# Side-chain changes in a nanobody directed at a kinesin light chain

A helical surface that mixes aromatic and aliphatic side chains with hydroxyls, amides and carboxylates poses a twofold chemical problem: a binder must cover the nonpolar groups while replacing the water it strips from the polar ones. The surface examined here belonged to a kinesin light chain from Prymnesiophyceae, and the sequence may represent a single domain.

Target sequence: QLLQDKGDLTRAEALLGEALQGCRETLGDRDPKTLTSINNLSALLYAKGDLDGAEPLLREVVAGFRDTLGDGHPSTLSFIYGLASLLQEQGKLGEAIPLFREELEGCAARYGEEHKET

Starting nanobody sequence: QVQLQESGGGLVQTGGSLRLSCKASGRTYRYNVMAWSRQAPGKQREFVASIDLDLDFTYYSGSVKGRFTVSRDNAKETVYLQMNDLKPEDSAVYYCAAARFVHNVFRPERVDYWGRGTQVTVSS

Predicted starting complex, target first:
């Protein structure tokens, strides 16, 4: 039963890898659809427990959204939080803490702008 | 304080369908992913499906892919799980979850908010 679940994830990984390669070739590395495909593969690797495999993919996603949406965009901040959380789970606290701080500060700035009135 | 309220569970025959709803209330702006998990007696809670509220990307576990569909309405306060072709092994308490990132929904301890659950029982 565990092997059946693992087999399903392995097939999903192969399909996602093929889809990602297609997106890179047709849309480019920074296209939102390509970045989403990279994130999906990262999420699958994470679900399999392969944190070391997931990390470089998620770093690429964060860099891509920083470049295309900007550092303060809600989506960019969400992916920064995701990277920080992955690094924390890996025990890489020195790398995780600055990212958590960046996400907190970005969310606080946005919250303050949205709630100036009363 | 986010509160998640599931509804729509019940008893259904094998091959039947159910639609679960999860209504979120409170400060929901801090999470970007809504998900469904389930737990059968004596088993660990397992991931079922998720939706990214900003990008509309969905992800499904292998055991439900092709039979279940996660969706949301335009208000972004309610997420649905349409369950078709139900099997006895789908019987479980189904929990709505909210998280700030998709990876977190695969680890129950990293989920930010859980609902109270709704029972789904599939009879043969």
């Amino acid at each position: 039963q565990l092997l059946q679940d693992k087999g399903d994830l392995t097939r999903a990984e192969a399909l996602l890898g093929e889809a990602l390669q297609g997106c890179r070739e047709t849309l480019g590395d920074r296209d939102p659809k390509t970045l989403t495909s990279i994130n999906n593969l990262s999420a699958l690797l994470y679900a399999k427990g392969d944190l070391d495999g997931a990390e470089p993919l998620l770093r690429e996603v964060v860099a891509g959204f920083r470049d295309t949406l900007g550092d303060g965009h809600p989506s960019t901040l969400s992916f920064i939080y995701g990277l920080a959380s992955l690094l924390q789970e890996q025990g890489k606290l020195g790398e995780a803490i600055p990212l958590f701080r960046e996400e907190l500060e970005g969310c606080a700035a946005r919250y303050g702008e949205e709630h100036k009135e009363t | 304080q986010v509160q998640l309220q599931e509804s729509g569970g019940g008893l259904v025959q094998t091959g039947g369908s159910l639609r679960l709803s999860c209504k979120a209330s409170g400060r929901t702006y801090r999470y970007n992913v809504m998900a469904w998990s389930r737990q059968a007696p004596g088993k660990q809670r397992e991931f079922v499906a998720s939706i990214d509220l900003d990008l509309d990307f969905t992800y499904y576990s292998g055991s439900v892919k092709g039979r279940f569909t996660v969706s949301r309405d335009n208000a972004k306060e309610t997420v649905y799980l349409q369950m078709n072709d139900l099997k006895p092994e789908d019987s479980a308490v189904y929990y709505c979850a909210a998280a700030r990132f998709v990876h977190n929904v695969f680890r129950p301890e990293r989920v930010d908010y859980w609902g109270r659950g709704t029972q789904v029982t599939v009879s043969s």

All structures and binding changes described here were predicted computationally, not observed in experiments. Residues were numbered sequentially along each chain, without an antibody numbering scheme. Each trial changed the parent sequence, meaning the best nanobody up to that point, and was compared with it.

## Trial 1. F101M

For F101M, the predicted outcome was a large loss of affinity. In the parent sequence, F101 of CDR3 lay against target L58, F79, Y81 and G82. The methionine variant could not be placed reliably on the target, suggesting that a flexible thioether was a poor substitute for the ring.

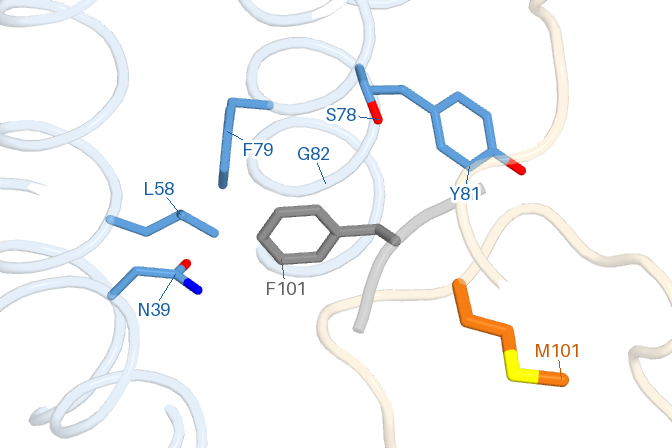
Binder F101M, with the old side chain in gray, the new one in orange, and target residues including L58, F79 and Y81 in blue. The close-ups each come from a single predicted structure, whose polar contacts are dashed; some don't hold up in repeat predictions, and the text doesn't count them.

## Trial 2. F101I

The F101I variant was expected to bind far less tightly than the parent sequence. Isoleucine offered the same target patch a β-branched hydrocarbon, but no dependable binding geometry emerged. Hydrophobicity alone was apparently insufficient.

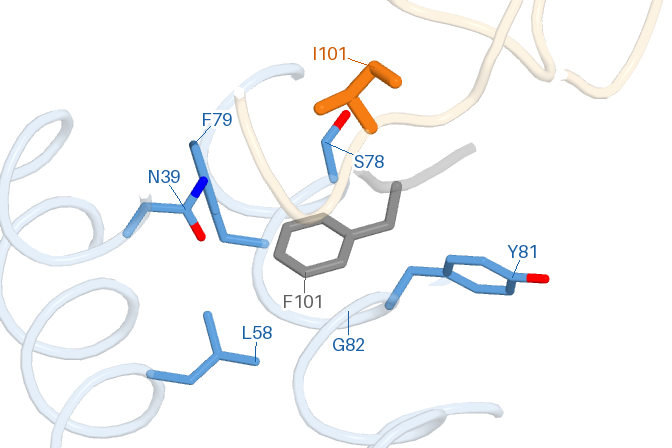
Binder F101I beside target L58, F79, Y81 and G82.

## Trial 3. F101L+F106L

For the binder carrying F101L+F106L, modelled association was strongly disfavored. Two CDR3 rings were removed: F101, on the patch around target F79, and F106, against target Y46 and A47. The resulting complex was too uncertain to interpret, and the two effects could not be separated.

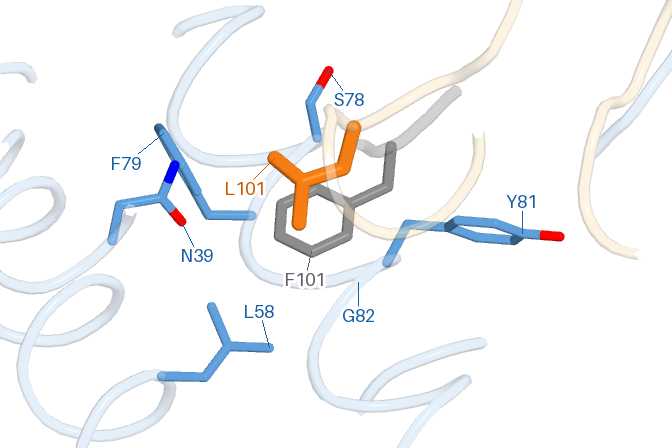
Binder F101L beside target L58, F79, Y81 and G82.

## Trial 4. N104I+F106Q

By calculation, N104I+F106Q was a loss for binding. In CDR3, N104 had grazed target Y81, whereas I104 made no persistent contact. Q106 only brushed target A47, giving up the ring's packing against Y46 and A47. The nanobody shifted and formed new contacts, including a salt bridge from its R30 to target E103, but these apparently did not compensate.

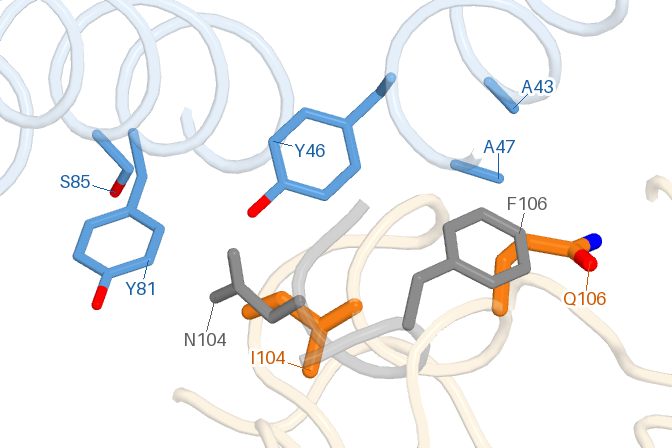
Binder N104I+F106Q with target Y46, A47, Y81 and S85.

## Trial 5. F101A

With F101A applied, predicted binding was enhanced, and the variant became the parent sequence. Of the ring's former target partners, A101 retained only Y81. Elsewhere, binder R27 gained a hydrogen bond to target Y111, binder R30 a salt bridge to target E103, and binder Y59 packing against target N40.

A methyl group may have let the surrounding loops settle in a way that the larger methionine, isoleucine and leucine did not. The local contacts alone did not explain why it surpassed phenylalanine.

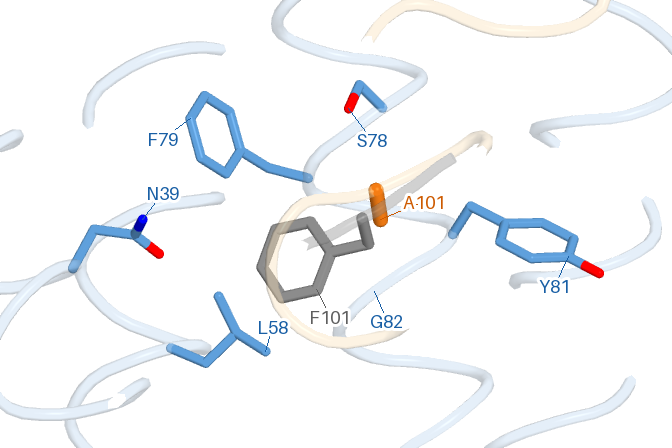
Binder F101A beside target L58, F79, Y81 and G82.

## Trial 6. Y29L+R107Y

In the modelled complex, Y29L+R107Y reduced affinity. In CDR1, L29 preserved the backbone hydrogen bond to target R110 and the packing against target Y111. In CDR3, R107 had packed and hydrogen-bonded with target Y46 and paired with E89, whereas Y107 rested against target A43 in a shifted complex. Loss of the charge pair was a plausible cause, although contacts also rearranged elsewhere.

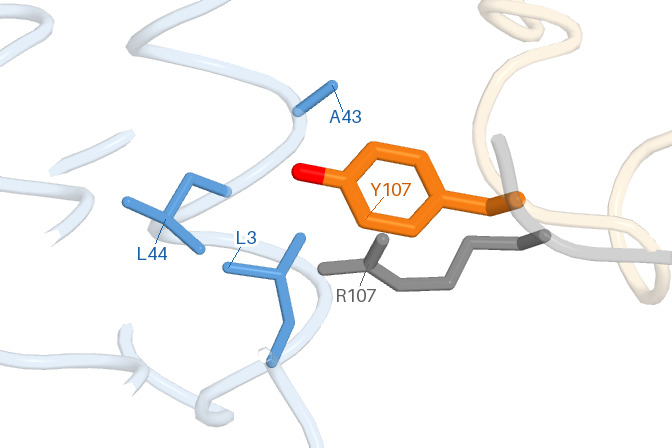
Binder R107Y near target L3, A43 and L44, with the old binder superimposed on the new pose.

## Trial 7. Y29H+R110P

For Y29H+R110P, the prediction was a steep drop in affinity. Binder Y29 had rested against target Y111, while binder R110, in CDR3, had hydrogen-bonded to target Q88 and the S85 backbone. The variant had no trustworthy placement. Proline cannot donate those bonds and may have distorted the loop, but a contribution from histidine was not excluded.

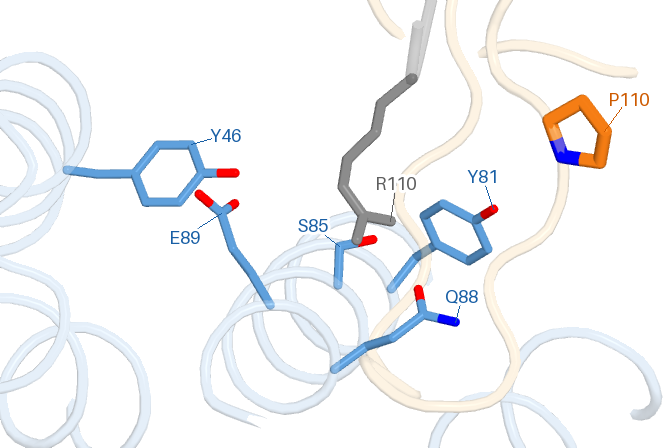
Binder R110P near target S85, Q88 and E89, with the variant superimposed on the earlier design's pose.

## Trial 8. D54E+V102M

The D54E+V102M variant was expected to bind more tightly, and both changes were carried forward. In CDR2, D54 had hydrogen-bonded to target H73 and S75, and the longer E54 instead lay against target P74. Position 102 of CDR3 skimmed target N39 both before and after. Binder Y59 gained contact with target A43, while binder R27 lost its hold on target Y111. This exchange did not clearly account for the improvement.

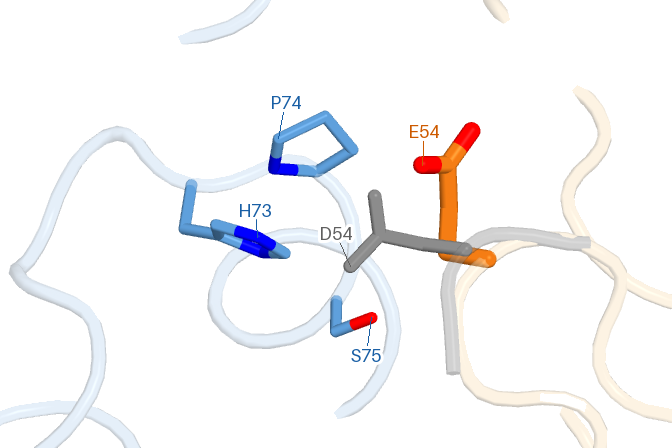
Binder D54E beside target H73, P74 and S75.

## Trial 9. R30Q+R100N

For the binder carrying R30Q+R100N, computed association was heavily disfavored. R30 of CDR1 had only lightly touched target E103 and L104, while R100 of CDR3 had lain against target Y81 and bonded through its backbone to target S78. No reliable complex was obtained. Removing two positive charges near target E103 may have weakened electrostatic attraction.

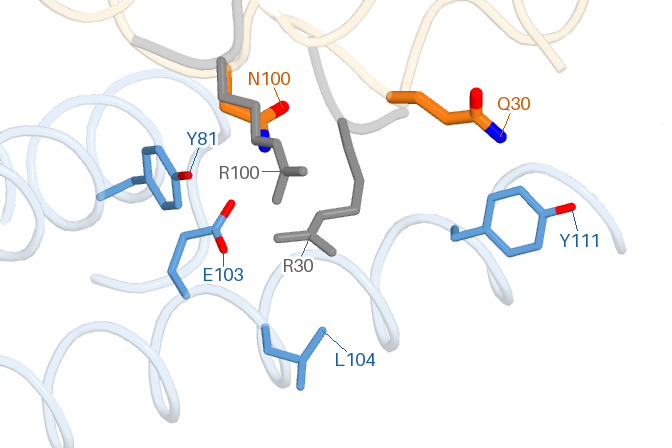
Binder R30Q+R100N with target Y81, E103, L104 and Y111.

## Trial 10. H103L+R107T

The calculations marked H103L+R107T as a major loss for binding. In CDR3, L103 kept the histidine's packing against target A43, Y46 and L58 but lost its hydrogen bond to S42. T107 hydrogen-bonded to target Y46 but lacked the arginine's packing and its salt bridge to E89. Binder R110 also lost its bond to the target S85 backbone. Together, these losses suggested that nonpolar contact could not replace polar pairing here.

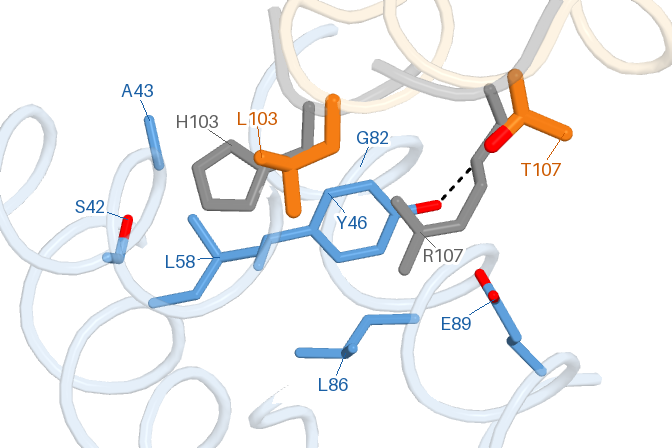
Binder H103L+R107T with target S42, Y46, L58 and E89.

## Trial 11. F57M+F106L

With F57M+F106L applied, modelled binding improved, and this variant became the parent sequence. In CDR2, M57 kept the ring's contacts with target T36 and F65 and added N39 and F79. In CDR3, L106 stayed against target A43 and Y46 but lost A47. Methionine's flexibility may have allowed a closer fit, although neither change was tested alone.

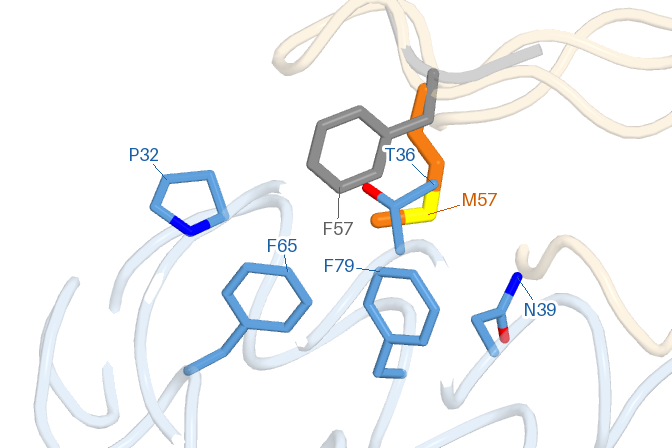
Binder F57M beside target T36, N39, F65 and F79.

## Trial 12. N32Y+R100K

N32Y+R100K was computed to lower affinity. N32 of CDR1 had sat against target S78, whereas the bulkier Y32 found no lasting partner. K100 retained the arginine's contacts with target S78 and Y81, along with the salt bridge to E103 present in this parent sequence. Despite new polar contacts elsewhere, binder Y29 left target Y111, so poorer CDR1 seating was one possible explanation.

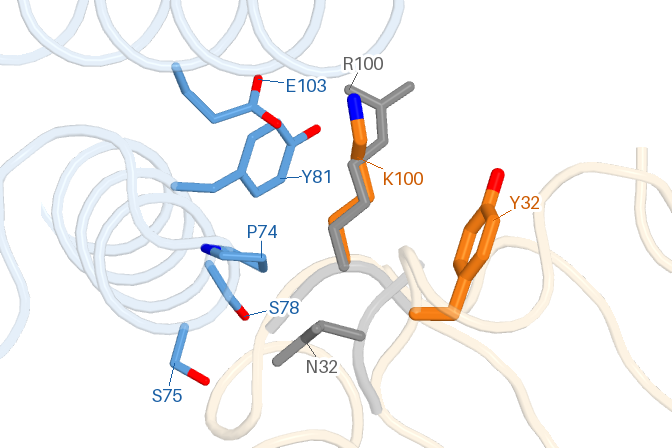
Binder N32Y+R100K with target S78, Y81 and E103.

## Trial 13. L55P+R100K

For L55P+R100K, the predicted outcome was a loss of affinity. L55 of CDR2 had contacted target F65 and S75, but P55 reached only S75. This time K100 lacked the salt bridge to target E103. Either a constrained CDR2 or the shorter cation might have been responsible, since R100K was never tested alone.

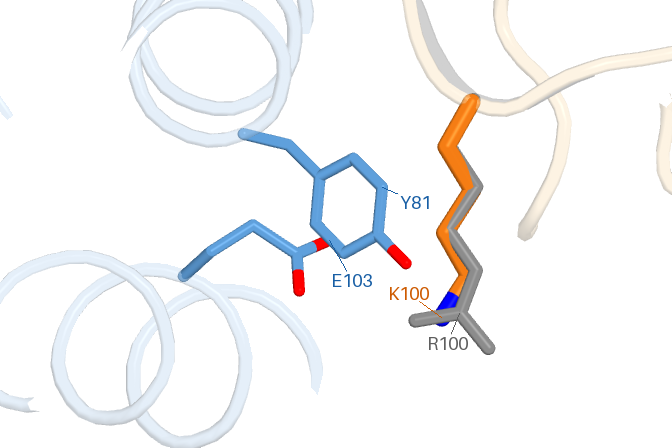
Binder R100K beside target Y81 and E103.

## Trial 14. D52G+R110L

The D52G+R110L variant was expected to bind less tightly than the parent sequence. Glycine removed the hydrogen bond from D52 of CDR2 to target S75. Binder L110 merely grazed target Y46, abandoning the arginine's bonds to target S85 and Q88. Both changes thus removed polar links, which probably explained the decline.

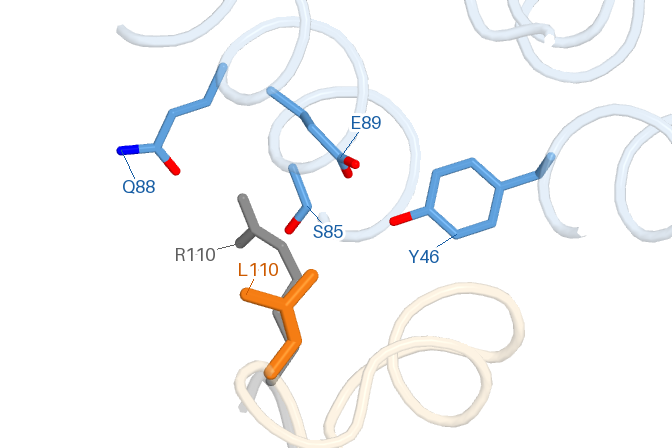
Binder R110L with target Y46, S85, Q88 and E89.

## Trial 15. Y59Q

For the binder carrying Y59Q, predicted association was roughly on par with the parent sequence, which was retained. Y59 of CDR2 had covered target N40 and A43, whereas Q59 hydrogen-bonded to target N39. Binder L55 gained contact with target L69, and binder M57 lost target F65. These and other adjustments appeared to balance.

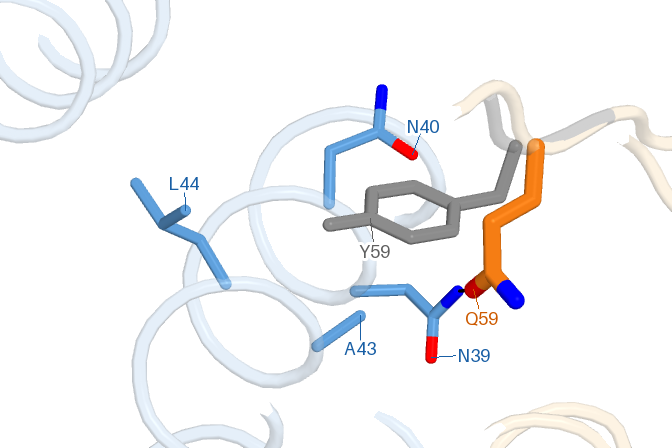
Binder Y59Q beside target N39, N40, A43 and L44.

## The final design and the target's preferences

The best design came from trial 11 and carried D54E+F57M+F101A+V102M+F106L. It was predicted to bind far better than the starting nanobody, through a confidently modelled interface.

Final sequence: QVQLQESGGGLVQTGGSLRLSCKASGRTYRYNVMAWSRQAPGKQREFVASIDLELDMTYYSGSVKGRFTVSRDNAKETVYLQMNDLKPEDSAVYYCAAARAMHNVLRPERVDYWGRGTQVTVSS

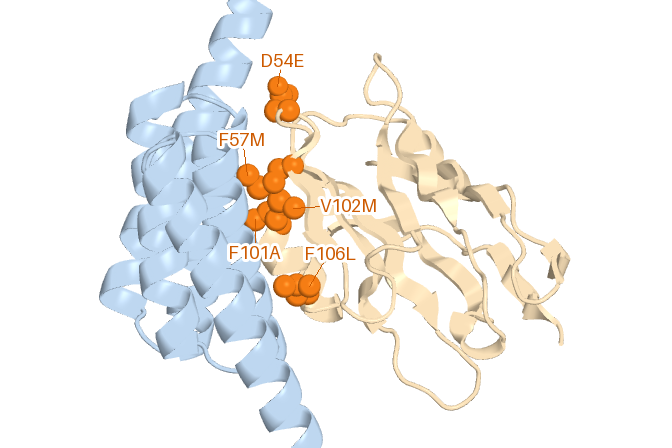
The final complex, with the target in pale blue, the binder in pale orange, and side chains differing from the start as orange spheres.

The predictions favored a CDR3 that combined packing with polar pairing. Binder R100 engaged target Y81 and E103, H103 bonded to target S42, R107 engaged target Y46 and E89, and R110 bonded to target S85 and Q88. Alanine was the preferred residue tried at binder position 101, and leucine was accepted at 106 alongside M57.

Outside CDR3, the favored binder had D52 as a hydrogen-bond partner for target S75, nonpolar L55 and M57 against target F65, a compact N32 beside target S78, and Y29 against target Y111. Binder position 59 tolerated either tyrosine or glutamine.

The predictions argued against methionine or branched aliphatic residues at binder position 101. They also disfavored variants that removed the CDR3 arginines or histidine, placed glutamine at 106, or introduced proline at 55 or 110, although these lessons rested on paired changes.